User: The target is the YdhG-like domain-containing protein from Bacteroidia bacterium, and the binder is a nanobody.
Target sequence: MNEKITDYIKNAPPGHREILEVLRGLILETVEGVVEEYKWRRPVFVKGSEFAYLRDASKHVALGFYKGHLLEDQKGLLEGEGIEMRHIKFHKLEDIDREQLKKWIAAASLG
Starting nanobody: QVQLQESGGGLEQPGGSLRLSCATSGVSSGFFVMGWYRQAPGKQRELVATFIARKYPDYADFVEGRFTISRDNAKNTVYLQMNGLRPEDTAVYYCHAIALGSTSNPLKSYWGQGTQVTVSS

Predicted starting complex, target first:
């Protein structure tokens, strides 16, 4: 476990902390050999290249994908105006769809 | 129905040890996150230790290596071994768990009723 990421999560507001813990756990569980890095003032996850990040914003937590445009998103849950990067926002723990996120995390880690 | 039952609290002297247990029931698939929070009088509830994704232990800075979280997956029980107790460790300790979601149900957080730990001065 990367200590700087642990500190980032510990210092988050209580409601955001639970969300961040679950999201971190999903990435670690889903991607074998994933490397955790703290850069650009946020948790970043690497498998070959950077594929995901976590961001604690004032009103939500974000899980972002650097090549998010390649992910299947039939429900239109991914946000972002850029060419490649997409993210999804969480306001409460029950916003997390574990099965959907594992699919996106796995796909993003490949490429 | 989900239940979290803490035990092992009590009165101890500085430098002493206690082992907290949290037995869980009502979820056959288990919990994704399990851990301990504490709340001293007049203070906000704060994280002590957690297991993320069933196997990654994480600790608050104030633990300073004195506490160890462990898990018995067969019993769906999480433990907190507390060594080197100090008066500032006096608090109610709460078991916390986040259940694995299903395809039709979102993740949900659960709390125990708390167990009192008192460290005399």
């Amino acid at each position: 476990m990367n200590e700087k990421i642990t500190d980032y999560i510990k210092n988050a507001p209580p409601g955001h902390r639970e969300i961040l813990e679950v999201l971190r756990g999903l990435i670690l569980e889903t991607v074998e050999g994933v490397v955790e890095e703290y850069k650009w003032r946020r948790p970043v996850f690497v498998k070959g290249s950077e594929f995901a990040y976590l961001r604690d914003a004032s009103k939500h937590v974000a899980l972002g994908f650097y090549k998010g445009h390649l992910l299947e998103d039939q429900k239109g849950l991914l946000e972002g105006e850029g060419i490649e990067m997409r993210h999804i926002k969480f306001h409460k723990l029950e916003d997390i769809d574990r099965e959907q996120l594992k699919k996106w995390i796995a796909a993003a880690s490949l490429g | 129905q989900v239940q979290l039952q803490e035990s092992g609290g009590g009165l101890e002297q500085p430098g002493g040890s206690l082992r907290l247990s949290c037995a869980t029931s009502g979820v056959s698939s288990g919990f994704f996150v399990m851990g301990w929070y504490r709340q001293a009088p007049g203070k906000q509830r704060e994280l002590v230790a957690t297991f993320i994704a069933r196997k990654y232990p994480d600790y608050a800075d104030f633990v300073e290596g004195r506490f160890t979280i462990s898990r018995d997956n067969a019993k769906n029980t999480v433990y907190l071994q507390m060594n080197g107790l100090r008066p500032e460790d006096t608090a109610v300790y709460y078991c916390h768990a986040i259940a694995l979601g299903s395809t039709s149900n979102p993740l949900k957080s659960y709390w125990g009723q708390g167990t009192q730990v008192t460290v005399s001065s």
Every structure and binding outcome discussed here is computed from modeled complexes, not measured. Counting residues straight along each chain, what do P106K and K108R do together in the binder's third CDR loop (CDR3)?

Reply: Together they are predicted to boost binding, so both enter the working design. Pro106 packs on the target's Glu94, and Lys106 still does. Lys108 only grazes Leu93, whereas Arg108 forms a salt bridge with Glu94. Placing positive charge beside this acidic residue probably helps, though the pair can't be split into separate contributions. Binder Phe32 also shifts, leaving Val22, Gly25 and Leu26 for Arg98.

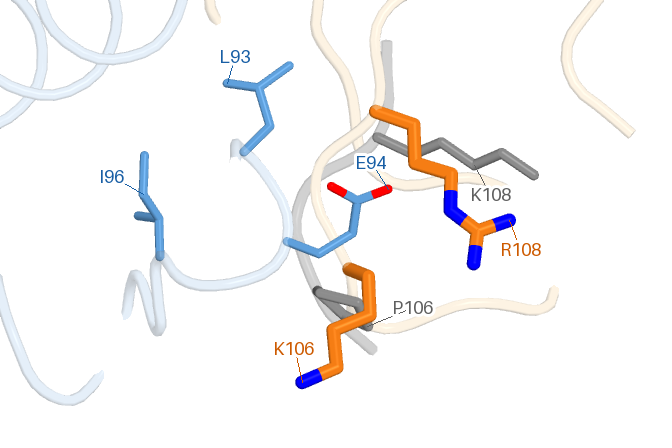
P106K and K108R near target Leu93, Glu94 and Ile96, with old side chains gray, new ones orange and target residues blue. In every panel, a dashed line is a polar contact in that particular model; the text goes by what most predictions agree on, which may be fewer bonds.

User: The next step moves to CDR2, with I52L and R54S. What happens?

Reply: Predicted affinity is higher, and both replacements are carried forward. Ile52 packs on the target's Met1; Leu52 keeps that contact and adds Glu21 and Arg24. Arg54 gives up a salt bridge with Glu29, and Ser54 has no steady contact. One reading is that the broader packing of Leu52 outweighs the lost charge pair, but the two changes were not tested apart. Tyr56 also gains a hydrogen bond to the backbone of Leu28.

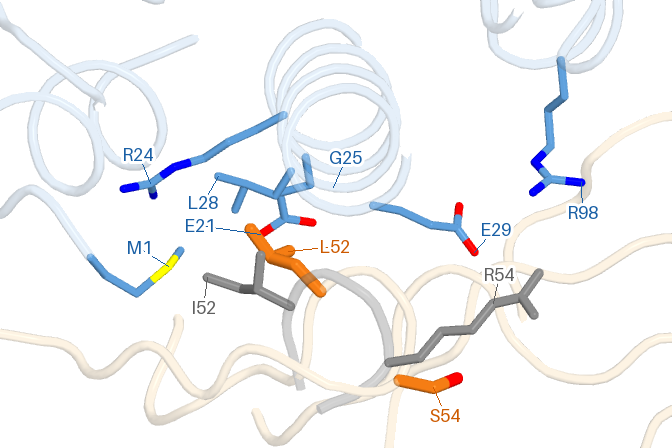
I52L and R54S beside target residues including Met1, Glu21, Arg24 and Glu29.

User: In CDR1, how does the working design respond to F32Q with V33M?

Reply: This pair is predicted to destabilize the complex, so Phe32 and Val33 stay. Gln32 keeps the packing on target Arg98 and adds a hydrogen bond to it. Met33 still touches Glu21 but loses Val22, which Val33 had covered. Tyr56 also drops its contacts with Leu28. The weaker apolar packing may cost more than the new polar contacts return, though neither replacement can be blamed alone.

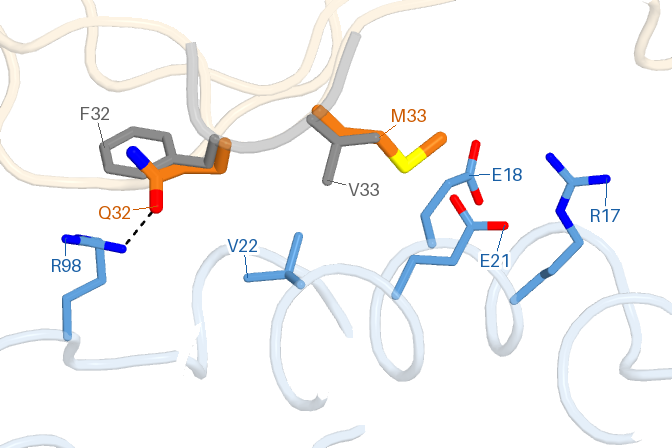
F32Q and V33M near target Arg17, Glu18, Glu21, Val22 and Arg98.

User: What about S104T, in CDR3?

Reply: Essentially no change in binding is predicted, and the working design keeps Ser104. Neither serine nor threonine has a steady contact with the target here. Swapping one small hydroxyl side chain for another, away from the interface, plausibly matters little.

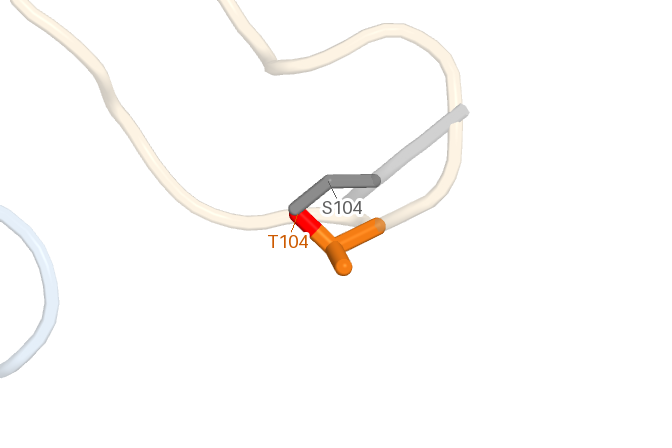
S104T, with no target residue close enough to be drawn.

User: Next come Y56V in CDR2 and I98N in CDR3. How does that step fare?

Reply: It is expected to be a much weaker binder, and neither replacement is kept. Tyr56 packs on the target's Met1 and Leu28 and hydrogen-bonds to the backbone of Leu28. Ile98 packs on Glu18, Val22 and Leu93. The model of the double variant is too uncertain to say what replaces these contacts. Polar asparagine is probably a poor match for Val22 and Leu93, but the loss of Tyr56 could matter as well.

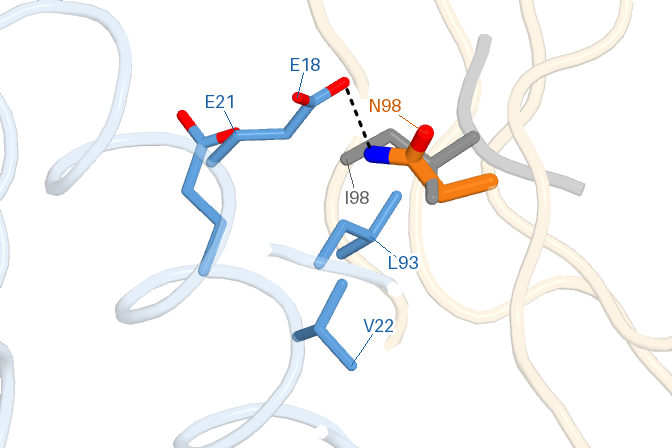
I98N at the site formed by target Glu18, Glu21, Val22 and Leu93.

User: Asp58 in CDR2 has polar contacts. What does D58V do to them?

Reply: The replacement is predicted to stabilize the complex, and Val58 joins the working design. Asp58 packs on the target's Met1 and Thr6, hydrogen-bonds to Thr6 and pairs with Arg24. Val58 keeps only the packing on Met1. An apolar side chain may simply suit Met1 better, but the contacts at this position don't fully account for the gain. Elsewhere, Tyr37 picks up a hydrogen bond to Glu21.

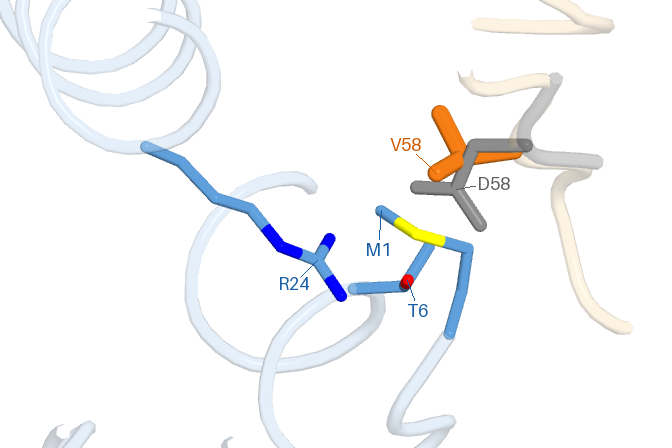
D58V beside target Met1, Thr6 and Arg24.

User: Now I98H and R108L, both in CDR3?

Reply: Binding is predicted to diminish sharply, so Ile98 and Arg108 remain. His98 still reaches target Glu18, Val22 and Leu93, but it is more polar than isoleucine. Leu108 cannot form the salt bridge that Arg108 makes with Glu94. Either the poorer apolar match or the missing charge could contribute, and this step doesn't separate them.

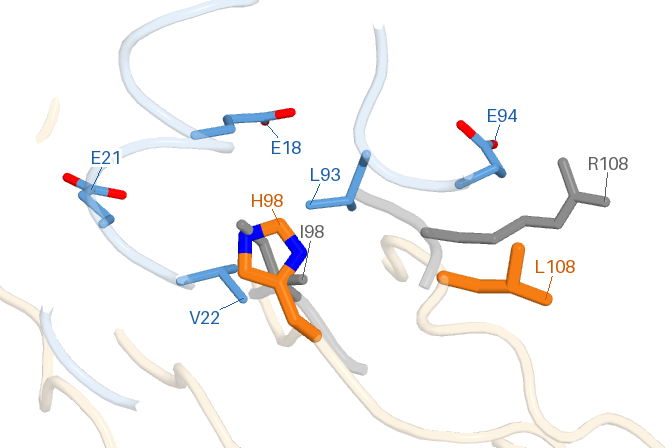
I98H and R108L near target Glu18, Val22, Leu93 and Glu94.

User: And Y59F, at the end of CDR2?

Reply: Predicted affinity is about level, and Tyr59 is retained. Both tyrosine and phenylalanine only brush the target's Thr6. The replacement removes a hydroxyl that makes no steady contact with the target, which fits the flat result.

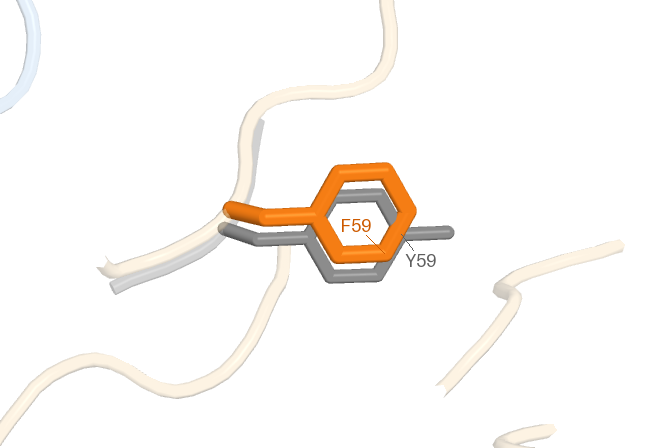
Y59F, with no target residue close enough to be drawn.

User: What follows from V33A in CDR1 combined with S109I in CDR3?

Reply: The double variant is expected to be a far weaker binder, and it is set aside. Val33 packs on target Glu21 and Val22, while the smaller Ala33 hardly reaches Glu21. Ser109 hydrogen-bonds to Glu18; Ile109 packs on Glu18 and Leu93 but cannot make that bond. His96 loses its contacts with Glu18 too. Lost packing and lost polar contact are both plausible causes, with no way to divide the blame.

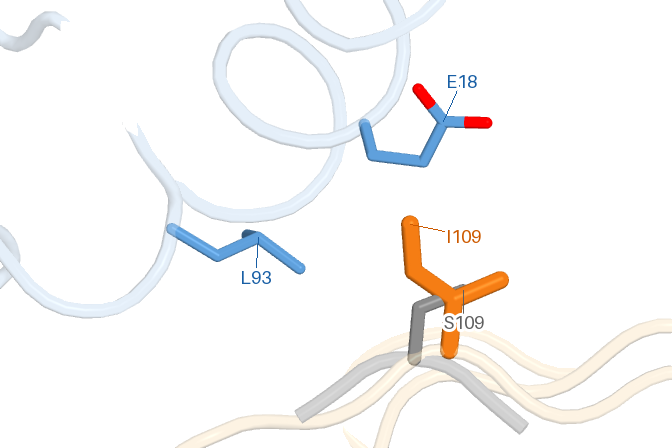
S109I facing target Glu18 and Leu93.

User: Does P57D in CDR2, together with S109G in CDR3, behave differently?

Reply: It is also predicted to destabilize the complex, though less severely, and the working design is unchanged. At position 57, proline and aspartate alike only skim the target's Met1. Gly109 has no side chain to replace the hydrogen bond from Ser109 to Glu18. That loss is a likely factor, but P57D may contribute.

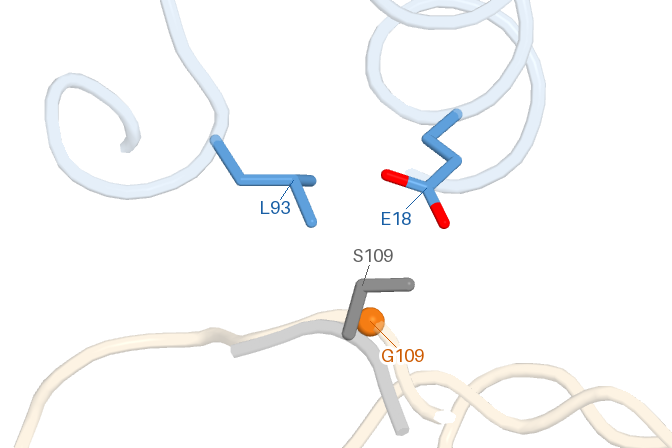
S109G near target Glu18 and Leu93.

User: Y56L and I98L are both apolar replacements. How do they do as a pair?

Reply: Predicted affinity is far lower, and neither is adopted. Before the change, Tyr56 covers target Met1 and Leu28 and bonds to the Leu28 backbone, while Ile98 covers Glu18, Val22 and Leu93. The modeled arrangement afterward is too unsure to read contacts from. Leucine lacks tyrosine's ring and hydroxyl, a possible cost at position 56, but position 98 changes as well.

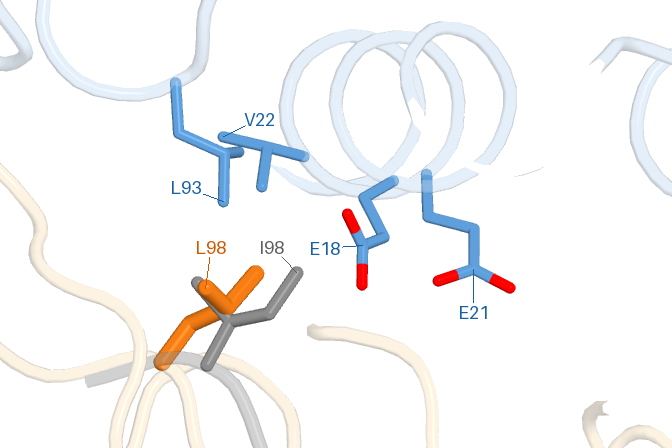
I98L at the site of target Glu18, Glu21, Val22 and Leu93.

User: What does I98L do alone?

Reply: On its own, it is still predicted to diminish binding greatly, so Ile98 stays. Leu98 packs on the target's Glu18 and Leu93 but loses Val22. Since leucine and isoleucine are equally greasy and similar in size, side-chain shape is the likely issue. Val58 also loses its packing on Met1.

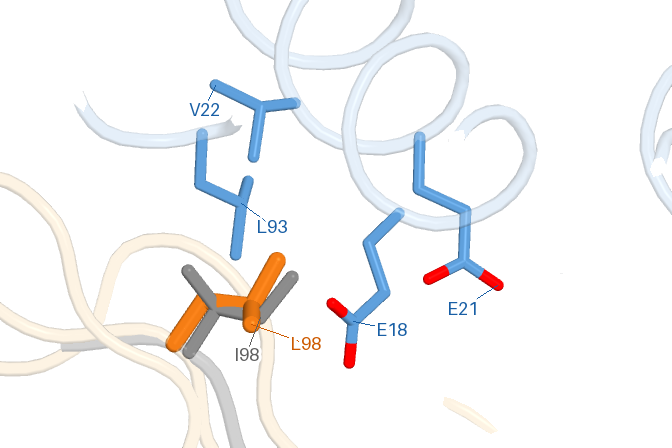
I98L alone, with target Glu18, Glu21, Val22 and Leu93.

User: And S109D alone?

Reply: The complex is predicted to be less stable, and Ser109 is kept. Serine's hydrogen bond to target Glu18 disappears; Asp109 instead sits close to that residue with the same negative charge, while packing on Leu93. Repulsion between the two acids is a reasonable explanation. His96 loses its contacts with Glu18 as well.

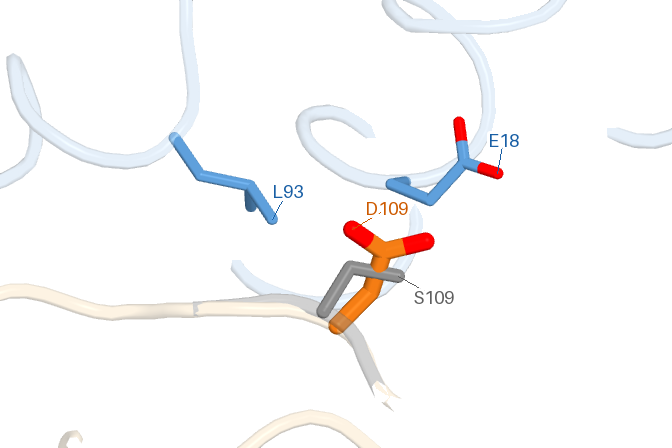
S109D facing target Glu18 and Leu93.

User: Would V33L, a larger apolar side chain in CDR1, change anything?

Reply: It is expected to be a weaker binder, so Val33 remains. Leu33 still packs on the target's Glu21 and Val22, and Val58 even gains Thr6. The contacts therefore don't explain the drop; leucine's extra bulk may fit less comfortably.

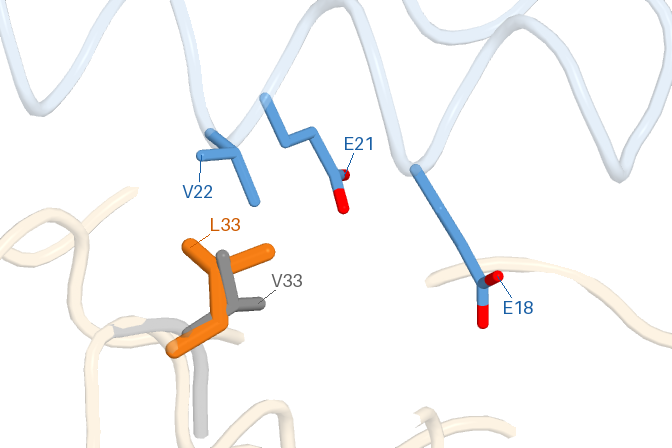
V33L near target Glu18, Glu21 and Val22.

User: Next is A99G in CDR3, beside Ile98. What is its effect?

Reply: The glycine is predicted to boost binding and is carried forward. Neither Ala99 nor Gly99 steadily touches the target, so any benefit must be indirect. Glycine allows a loop more freedom, which might help its neighbors settle. Phe32 moves from target Arg98 back to Val22, Gly25 and Leu26.

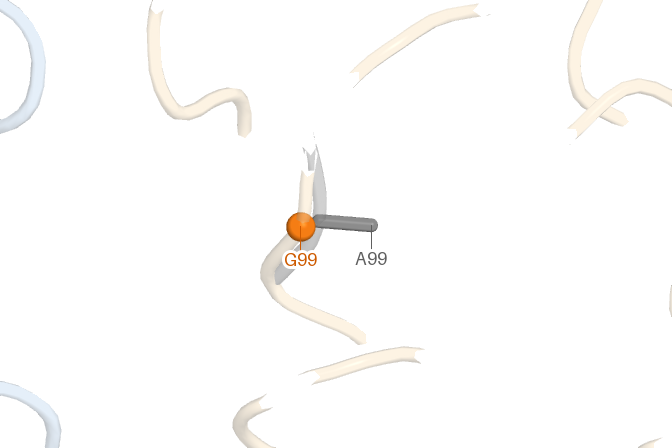
A99G, with no target residue close enough to be drawn.

User: How does this working design take P57V plus S104T?

Reply: Predicted binding barely moves, and neither replacement is taken up. Val57 skims target Met1 just as Pro57 does, and position 104 remains out of contact. Phe32 swings back to Arg98 without a clear penalty, so its shift alone is a doubtful explanation for the A99G gain.

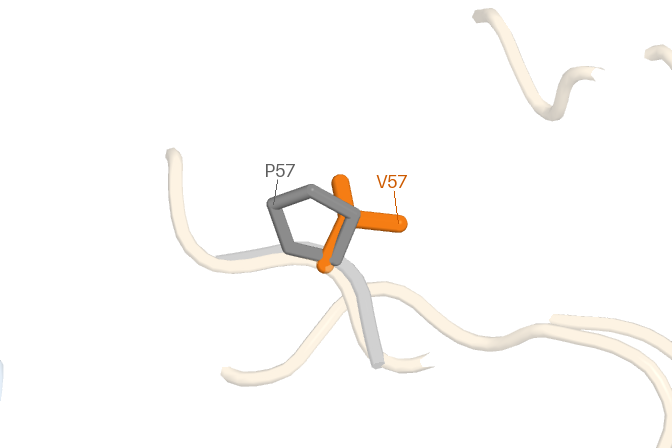
P57V, with no target residue close enough to be drawn.

User: What about V58I in CDR2 with I98Y in CDR3?

Reply: This step is predicted to destabilize the complex severely, and both original residues stay. Ile58 keeps Val58's packing on target Met1 and Thr6, and Tyr98 still touches Glu18, Val22 and Leu93. However, Tyr37 loses Arg17 and Glu21, and Tyr56 loses its bond to the Leu28 backbone. The bulky ring at 98 may disturb the fit, though V58I is not excluded.

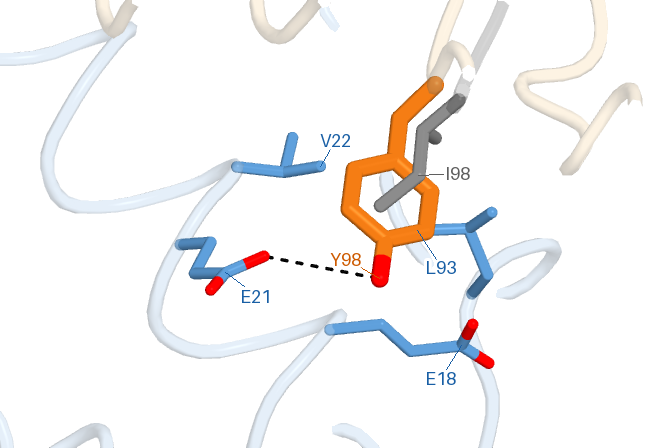
I98Y among target Glu18, Glu21, Val22 and Leu93.

User: Last, Y56E and Y59R, both in CDR2?

Reply: The pair is expected to be a far weaker binder and is not kept. Tyr56 packs on target Met1 and Leu28 and bonds to the Leu28 backbone; Glu56 only grazes Met1. Arg59 loses even Tyr59's faint touch on Thr6. Exchanging an aromatic ring for a charged side chain beside Met1 and Leu28 is a likely problem, but Y59R was not tested separately.

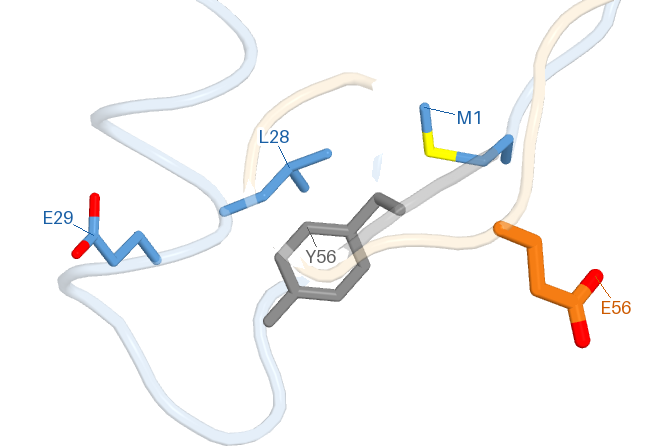
Y56E near target Met1, Leu28 and Glu29.

User: So which design ends up best?

Reply: It is the one carrying P106K, K108R, I52L, R54S, D58V and A99G, predicted to bind far more strongly than the start.
Final nanobody: QVQLQESGGGLEQPGGSLRLSCATSGVSSGFFVMGWYRQAPGKQRELVATFLASKYPVYADFVEGRFTISRDNAKNTVYLQMNGLRPEDTAVYYCHAIGLGSTSNKLRSYWGQGTQVTVSS

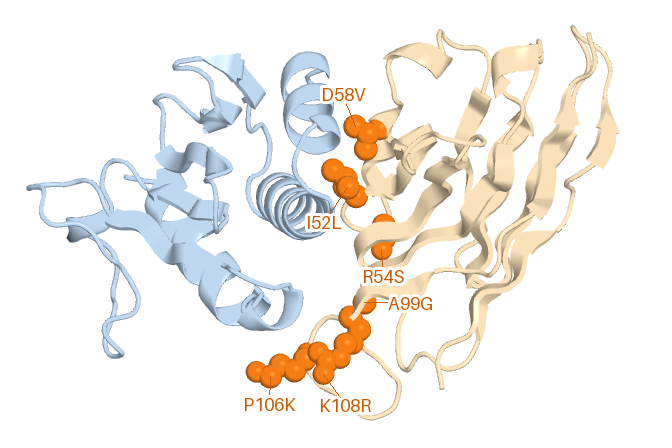
The whole final complex, with the target pale blue, the binder pale orange and the changed side chains as orange spheres.

User: What does this target want from a binder?

Reply: The predictions most clearly favor isoleucine at 98, against target Glu18, Val22 and Leu93. Leucine alone is much worse there, and asparagine, histidine and tyrosine all appear in much weaker pairs. Val33 is also favored: leucine alone hurts, and methionine and alanine fare poorly in combinations.

At 109, keep a small side chain that can hydrogen-bond to Glu18. Serine does this, and aspartate, with its matching negative charge, should be avoided. Tyr56 appears valuable for covering Met1 and Leu28, although it was only ever replaced alongside another residue.

Valine at 58 beats aspartate near Met1. Leucine at 52 and positive charge at 106 and 108, near Glu94, are favored as parts of successful pairs. Glycine at 99 helps without touching the target. Positions 59 and 104 tolerate the mild changes Y59F and S104T, so they offer little to gain from such swaps.